Binding a nanobody to an Lrp/AsnC ligand binding domain

A tyrosine stands near the end of a helix, the one aromatic side chain in a short run crowded with charged residues. That helix, with a glutamate in the loop just beyond it, is our site, and it belongs to an Lrp/AsnC ligand binding domain-containing protein from an unclassified Bartonella. Every structure and effect we discuss comes from a prediction model, and real binding may differ.

Here is the target: MKPIFMQLQCVPGKTYEVADMLYTREIVSELYSTSGEFDLLLKIYVAEDKDIGKFLSENVLDIPGIVRSLTTMTFTAF

And here is the starting nanobody: QVQLVESGGGLVQAGGSLRLSCAASGYPLSTYTVGWYRQAPGKERELVAGILRSSGTTYYADSVKGRFTISRDNAKNTVYLQMNSLKPEDTAVYYCAAFKLGYRRERYWGQGTQVTVSS

Predicted complex (target, then binder):
């Protein structure tokens, strides 16, 4: 199972609330606040039998306070 | 280390109400985000309701919105789940969990309390 990385830009003042929500959903393996264009970086493992796009839409992107997201799929771990 | 004990479960008729309690010892629950989860036989555990440490904001699974209410009593170091208009599909073992944002792997689970809703 390979990780998926997401970067989230949050509504100003909502970053910690979004982070708390992600944590309660038991879906992130790592979660960081970041500088730059995005506010959060998260690492997620999705079960191989699940539709990744649907999973992210239902479990991450429906959280109030997210402005935009960038999803990075991975292929090879070195 | 936080220890959590759930109580308030039991047998209730459909349409009835129950209030679950999640009492904590060790550390103040106010410093943790608290979630109520449930697991019915043969199903995966699902998040039911939560109350966030960062803002006190509450949220609910779609299946329980308008029927369940999570609340916190800091003086009693306890989080509650008021369950109204109960349905047979709400039958499950209910667990509370506490965790802190920003702390590595600080998750604590209770042992669970059974809720059974008869028709």
């Amino acid at each position: 199972m390979k990780p998926i990385f997401m970067q989230l830009q949050c509504v100003p003042g909502k970053t910690y609330e979004v982070a708390d929500m992600l944590y309660t959903r038991e879906i992130v393996s790592e979660l960081y606040s970041t500088s730059g264009e995005f506010d959060l970086l998260l690492k997620i493992y999705v079960a191989e039998d699940k539709d990744i796009g649907k999973f992210l839409s239902e479990n991450v992107l429906d959280i109030p306070g997210i402005v935009r997201s960038l999803t990075t799929m991975t292929f090879t771990a070195f | 280390q936080v220890q959590l004990v759930e109580s308030g479960g039991g047998l209730v008729q459909a349409g009835g109400s129950l209030r679950l309690s999640c009492a904590a010892s060790g550390y103040p629950l106010s410093t943790y985000t608290v979630g109520w989860y449930r697991q019915a036989p043969g199903k995966e555990r699902e998040l039911v309701a939560g109350i966030l440490r960062s803002s006190g904001t509450t949220y609910y699974a779609d299946s329980v919105k308008g029927r369940f209410t999570i609340s916190r009593d800091n003086a009693k170091n306890t989080v509650y789940l008021q369950m109204n208009s109960l349905k047979p599909e709400d039958t499950a073992v209910y667990y509370c969990a506490a965790f802190k944002l920003g702390y590595r792997r600080e998750r604590y689970w209770g042992q669970g309390t059974q809720v059974t809703v008869s028709s």

We number each chain sequentially, without an antibody numbering scheme. At the start, the binder's CDR2 lies against target E17, D20, M21 and T24, while CDR3 covers target A19, D20, T24 and our tyrosine, Y23. The framework takes part too, meeting target T24, R25 and E26. Each trial alters the best design so far, which we call the working design.

Trial 1 is F99P, in CDR3. Following this replacement, the complex is predicted to be less stable. Binder F99 packs against target Y23 and T24, whereas the proline variant has no reliable placement. Proline removes the aromatic ring and constrains the backbone, and either could be responsible. We keep phenylalanine.

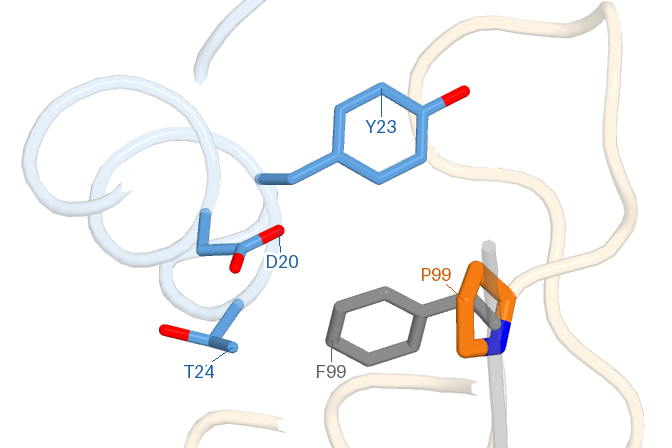
F99P overlaid on the earlier pose near target D20, Y23 and T24, with the old side chain gray, the new one orange and target residues blue. Dashes in these pictures mark polar contacts in a single prediction; some don't hold up in repeat predictions, and the text doesn't count them.

Trial 2 is T33D, in CDR1, and it renders the binder less sticky in the model. The threonine only grazes target D20 and T24, and with aspartate no dependable pose emerges. A negative charge so close to D20 would plausibly be repelled, so threonine stays.

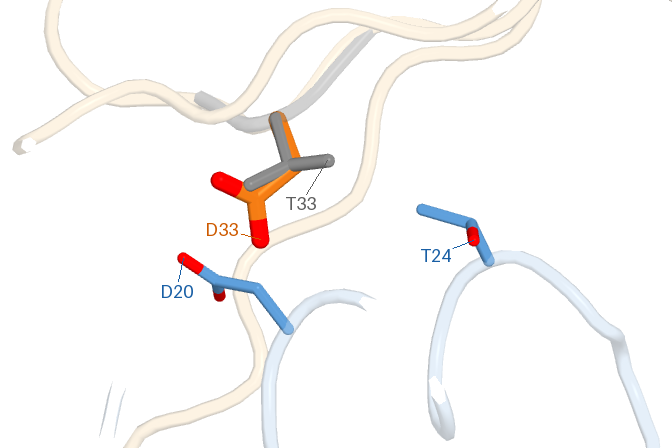
T33D overlaid on the earlier pose, with target D20 and T24.

Trial 3 is F99K. Once it is in the sequence, affinity is expected to be lower. Again the model cannot settle on a pose. Lysine might seem a good partner for nearby target D20, but a flexible, charged chain is probably a poor substitute for a ring against Y23 and T24. We set it aside.

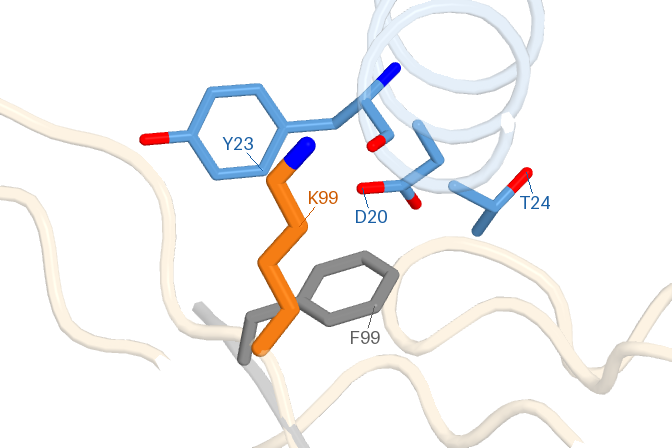
F99K overlaid on the earlier pose, with target D20, Y23 and T24.

Trial 4 is Y59Q, in CDR2, and the computed verdict is improved binding. The tyrosine packs on target M21 and T24 and hydrogen bonds to T24. Glutamine keeps the M21 packing and bonds to target R25 instead, which its slim, flexible amide may reach more easily. Elsewhere, binder S54 loses its bond to target D20, but binder R53 and R107 gain salt bridges to target D20 and E26 respectively, and binder R105 bonds to the backbone of target L31. Q59 joins the working design.

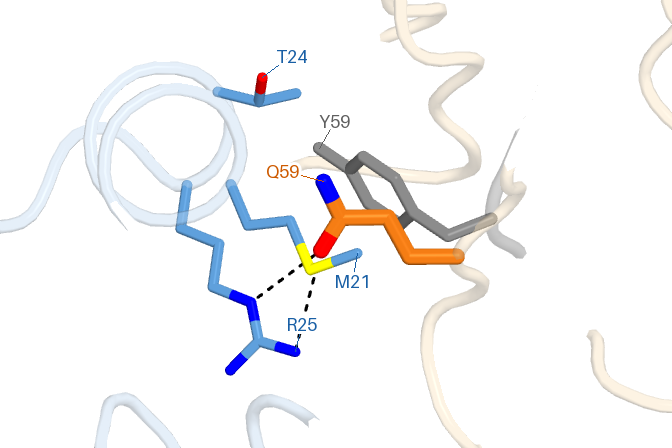
Y59Q with target M21, T24 and R25.

Trial 5 is F99H. The bottom line is much better predicted binding. In the working design, phenylalanine now packs only on target T24. Histidine packs on both Y23 and T24 and hydrogen bonds to target D20, so the likely advantage is a flat ring that also offers a polar nitrogen. Around it, binder T33 settles against D20, Q59 bonds to the backbone of target M21, and R107 packs on target E26, although the R53 salt bridge goes. We carry H99 forward.

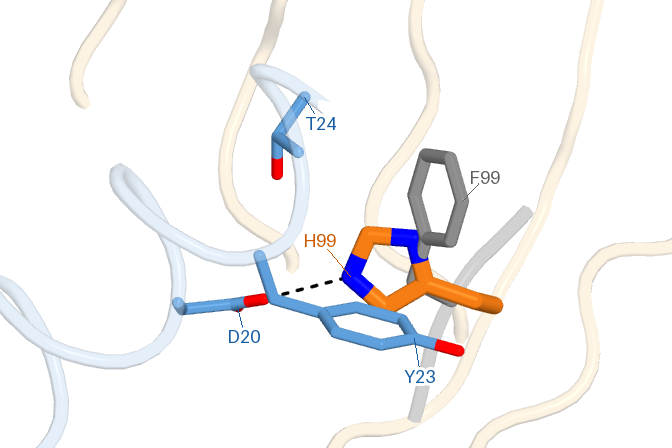
F99H with target D20, Y23 and T24.

Trial 6 is Y103E, in CDR3, which we note leaves modelled affinity about as it is. Neither side chain has a lasting contact with the target, which probably explains why such a different chemistry is tolerated. A bond from the backbone of binder R105 to target Y23 disappears at no evident cost. We stay with tyrosine.

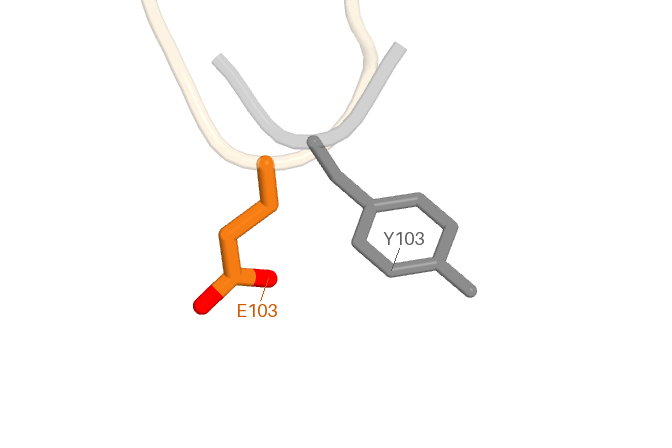
Y103E, with no target residue close enough to be drawn.

Trial 7 combines R53V and S54N in CDR2 with E106R in CDR3. Following these replacements, the complex is predicted to be more stable. The contacts do not explain why. V53 merely brushes target D20, position 54 makes no steady contact before or after, and position 106 skims target Y23 either way. Binder T57 even loses its packing on target M21, and binder R105 loses contacts with target Y23 and L31. All three replacements enter the working design, with the credit unassigned.

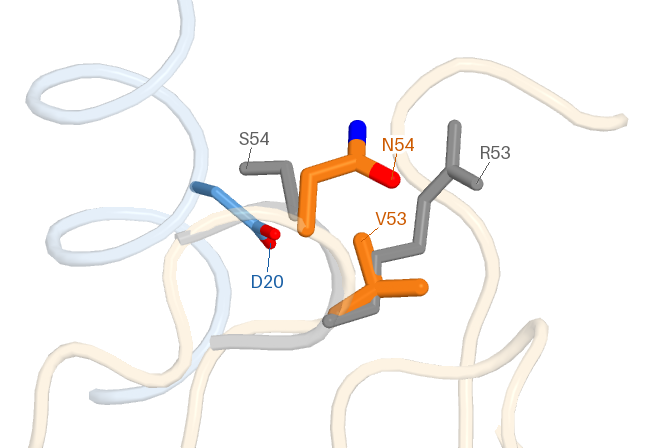
R53V and S54N with target D20.

Trial 8 is L52W, in CDR2, and it makes the binder far less sticky in the prediction. Leucine lies across target E17, D20 and M21, along the face of the helix. With tryptophan, the model finds no convincing pose, suggesting that the double ring is too bulky for that space. Leucine remains.

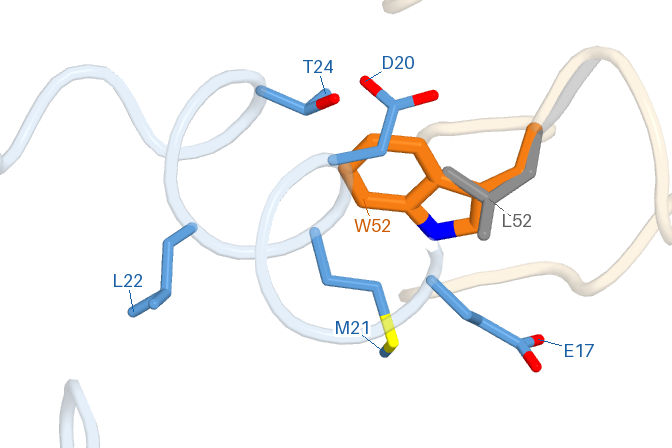
L52W overlaid on the earlier pose, with target E17, D20, M21, L22 and T24.

Trial 9 is H99T. With it in the sequence, affinity is expected to be much lower. Threonine still packs on target Y23 but gives up the D20 hydrogen bond and the T24 packing. Binder Q59 also loses its bond to the backbone of target M21, and binder L101 slips off Y23. Being polar is apparently not enough without histidine's reach and ring, and we keep H99.

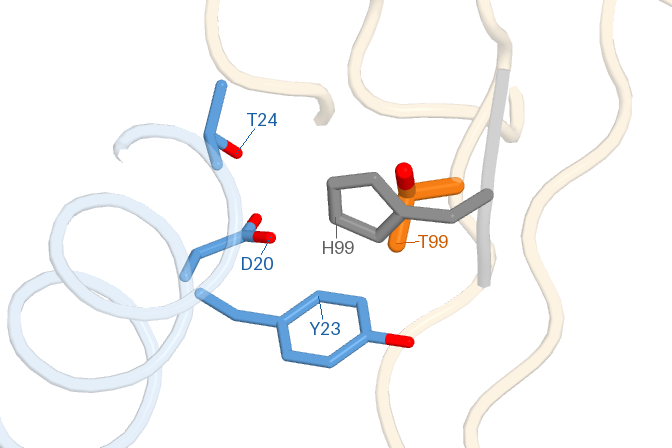
H99T with target D20, Y23 and T24.

Trial 10 is T57N, in CDR2, and the model's verdict is essentially unchanged binding. Threonine packs on target E17 and hydrogen bonds to it, while asparagine keeps just the bond. Either small donor seems adequate beside this carboxylate. The working design retains threonine.

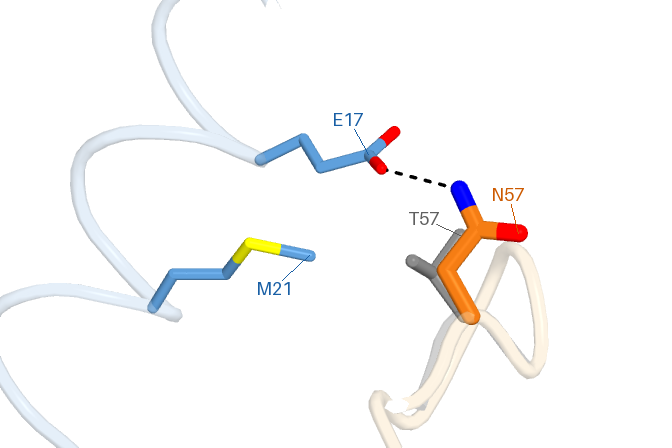
T57N with target E17 and M21.

Trial 11 restores three starting residues through Q59Y, H99F and R106E. The bottom line is far poorer predicted binding. Y59 packs on target M21 without glutamine's bonds to the M21 backbone and R25. F99 touches target T24 but loses D20 and Y23, and E106 has no steady contact. The lost hydrogen bonds are a plausible cause, though this trial cannot divide the blame. We keep none of the three.

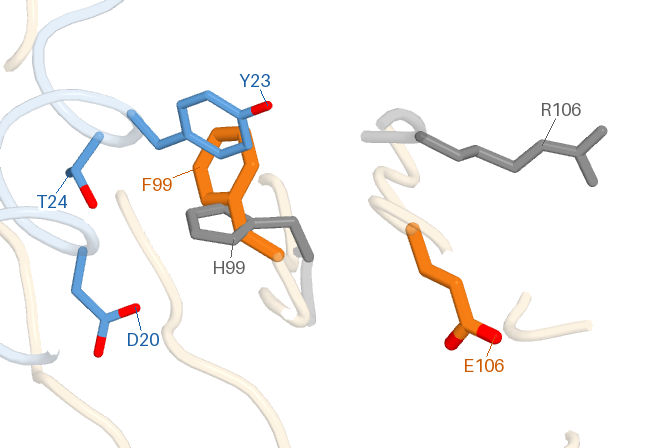
H99F and R106E with target D20, Y23 and T24.

Trial 12 is S55G, in CDR2, and we note that computed affinity stays about the same. Serine hydrogen bonds to target E17, and glycine, with no side chain, loses that contact. The bond seems dispensable, perhaps because binder T57 also serves E17. Serine stays in place.

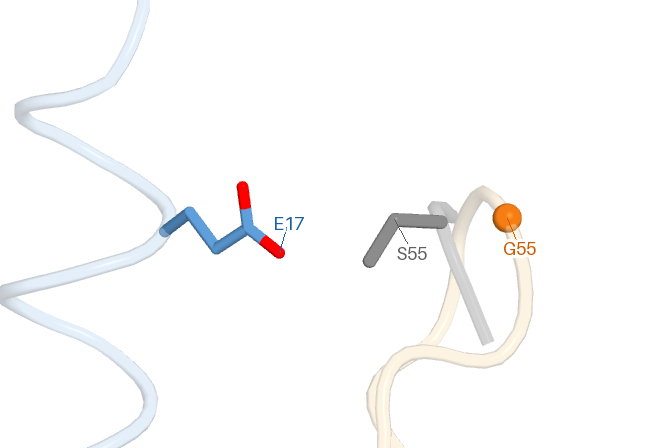
S55G with target E17.

Trial 13 is R106P. Following it, the complex is predicted to be far less stable. The arginine hardly touches target Y23, yet the proline variant cannot be placed with confidence. With so little contact to lose, we suspect the backbone: proline may distort CDR3 right beside binder R107. We keep arginine.

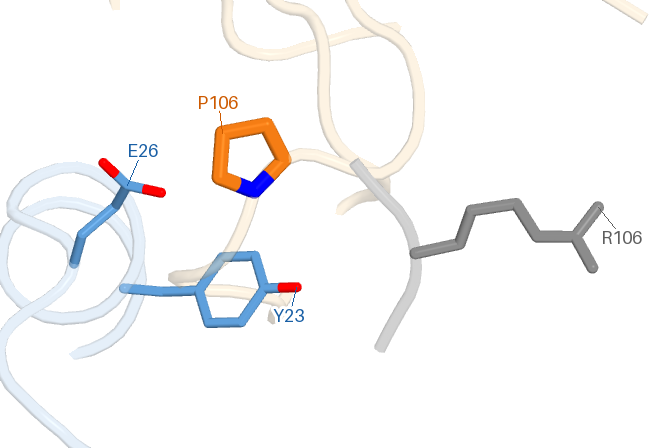
R106P overlaid on the earlier pose, with target Y23 and E26.

Trial 14 is R107T, in CDR3, which leaves the binder much less sticky in the model. Arginine packs on target Y23, bonds to its backbone and forms a salt bridge with target E26. Threonine, short and uncharged, only grazes Y23. The losses spread, as binder T33 lets go of target D20 and Q59 loses its bond to the backbone of target M21. Arginine's length and charge appear to anchor this end of the site, so it stays.

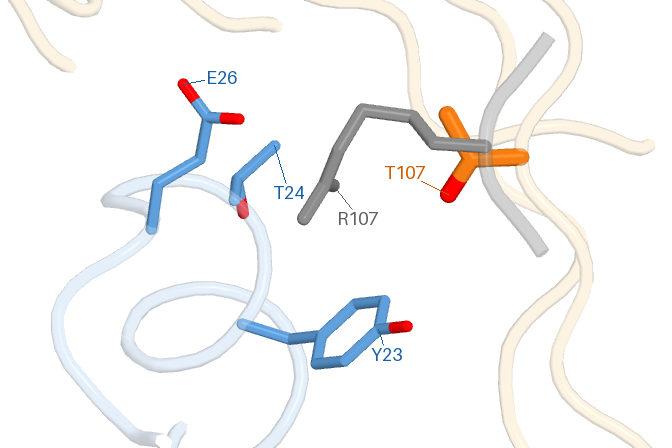
R107T with target Y23, T24 and E26.

Trial 15 combines L52F, Q59Y and R105A. Once they are in the sequence, affinity is expected to be much lower. The pose shifts. F52 packs on target D20, M21 and T24, having left E17, and Y59 keeps M21 packing but loses glutamine's hydrogen bonds. Position 105 trades its backbone bond to target Y23 for packing and a backbone bond with target S29. Binder N54 and S55 pick up target D20 as T33 releases it, and binder Y37 comes off target E26. The new contacts apparently fail to compensate, but we cannot single out one replacement. All three are dropped.

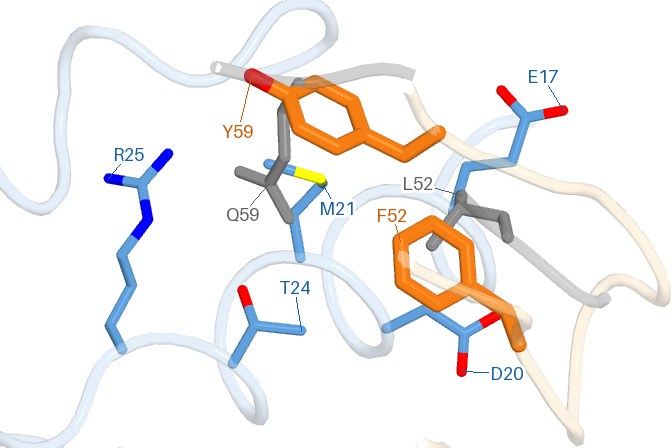
L52F and Q59Y with target E17, D20, M21, T24 and R25.

Trial 16 is V53R, and the predicted verdict is much the same binding. Both side chains only brush target D20, and the earlier salt bridge does not return. This suggests that valine contributes little to the gain in trial 7. We leave it in the working design.

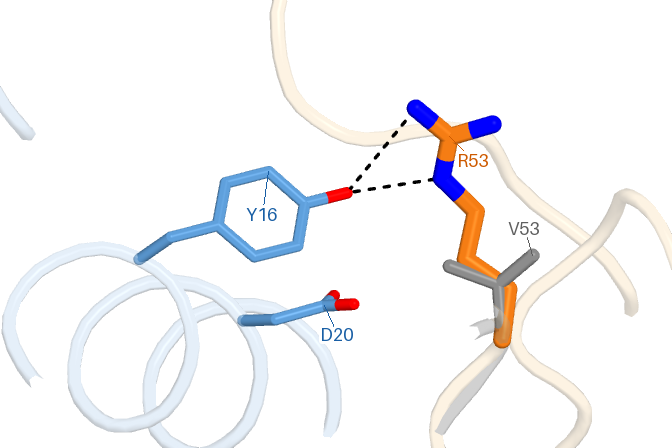
V53R with target Y16 and D20.

Trial 17 is S55N. The bottom line is that modelled binding is largely unaffected. Asparagine gives up serine's hydrogen bond and scarcely meets target E17. As with glycine here, the backbone bond from binder R105 to target Y23 also goes, so neither bond looks essential. We retain serine.

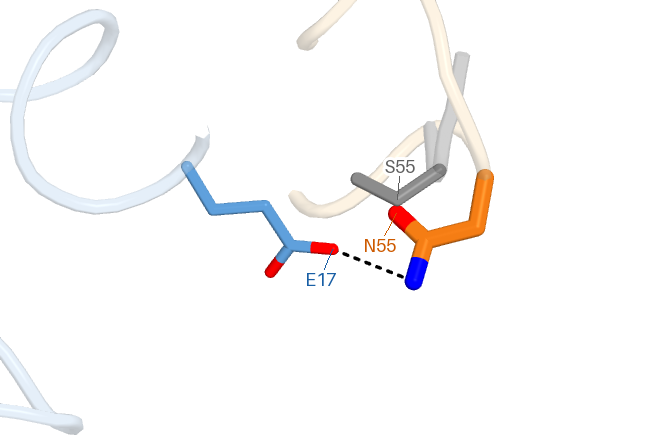
S55N with target E17.

Trial 18 is Q59Y alone, which we note greatly weakens predicted affinity. Tyrosine packs on target M21 and R25, but glutamine's hydrogen bonds to R25 and the M21 backbone are gone. Packing seems unable to replace them, and this replacement could by itself account for much of the loss in trials 11 and 15. Glutamine stays.

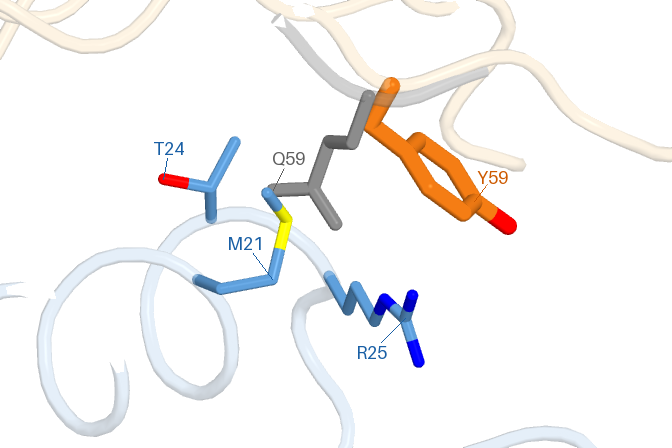
Q59Y with target M21, R25 and T24.

The best design overall is therefore the one from trial 7, carrying R53V, S54N, Y59Q, F99H and E106R. It has a confidently modelled interface and is predicted to bind far better than the starting nanobody.

Its sequence is: QVQLVESGGGLVQAGGSLRLSCAASGYPLSTYTVGWYRQAPGKERELVAGILVNSGTTQYADSVKGRFTISRDNAKNTVYLQMNSLKPEDTAVYYCAAHKLGYRRRRYWGQGTQVTVSS

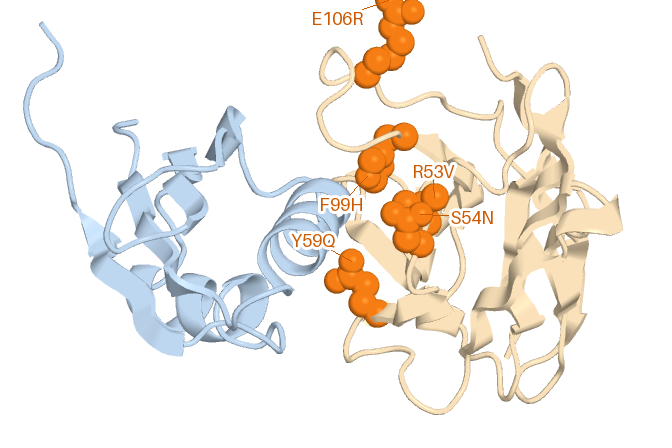
The whole final complex, with the target pale blue, the binder pale orange and side chains that differ from the start as orange spheres.

So what does this target want? The predictions favor side chains that both lie against its helix and hydrogen bond to it. On the binder, that means histidine at 99 for target D20, Y23 and T24, glutamine at 59 for target M21 and R25, and arginine at 107 for target Y23 and E26. They also favor a modest hydrophobic leucine at 52 and a small, neutral threonine at 33 beside target D20. Binder Y37, R45, L47, L101 and W109 complete the interface, though no trial tests them.

Binder positions 53, 55, 57 and 103 tolerate the alternatives tried. The predictions argue against aspartate at 33, tryptophan at 52, tyrosine at 59, proline at 99 or 106, any other tested substitute for histidine at 99, and cutting the arginine at 107 down to a short, neutral side chain.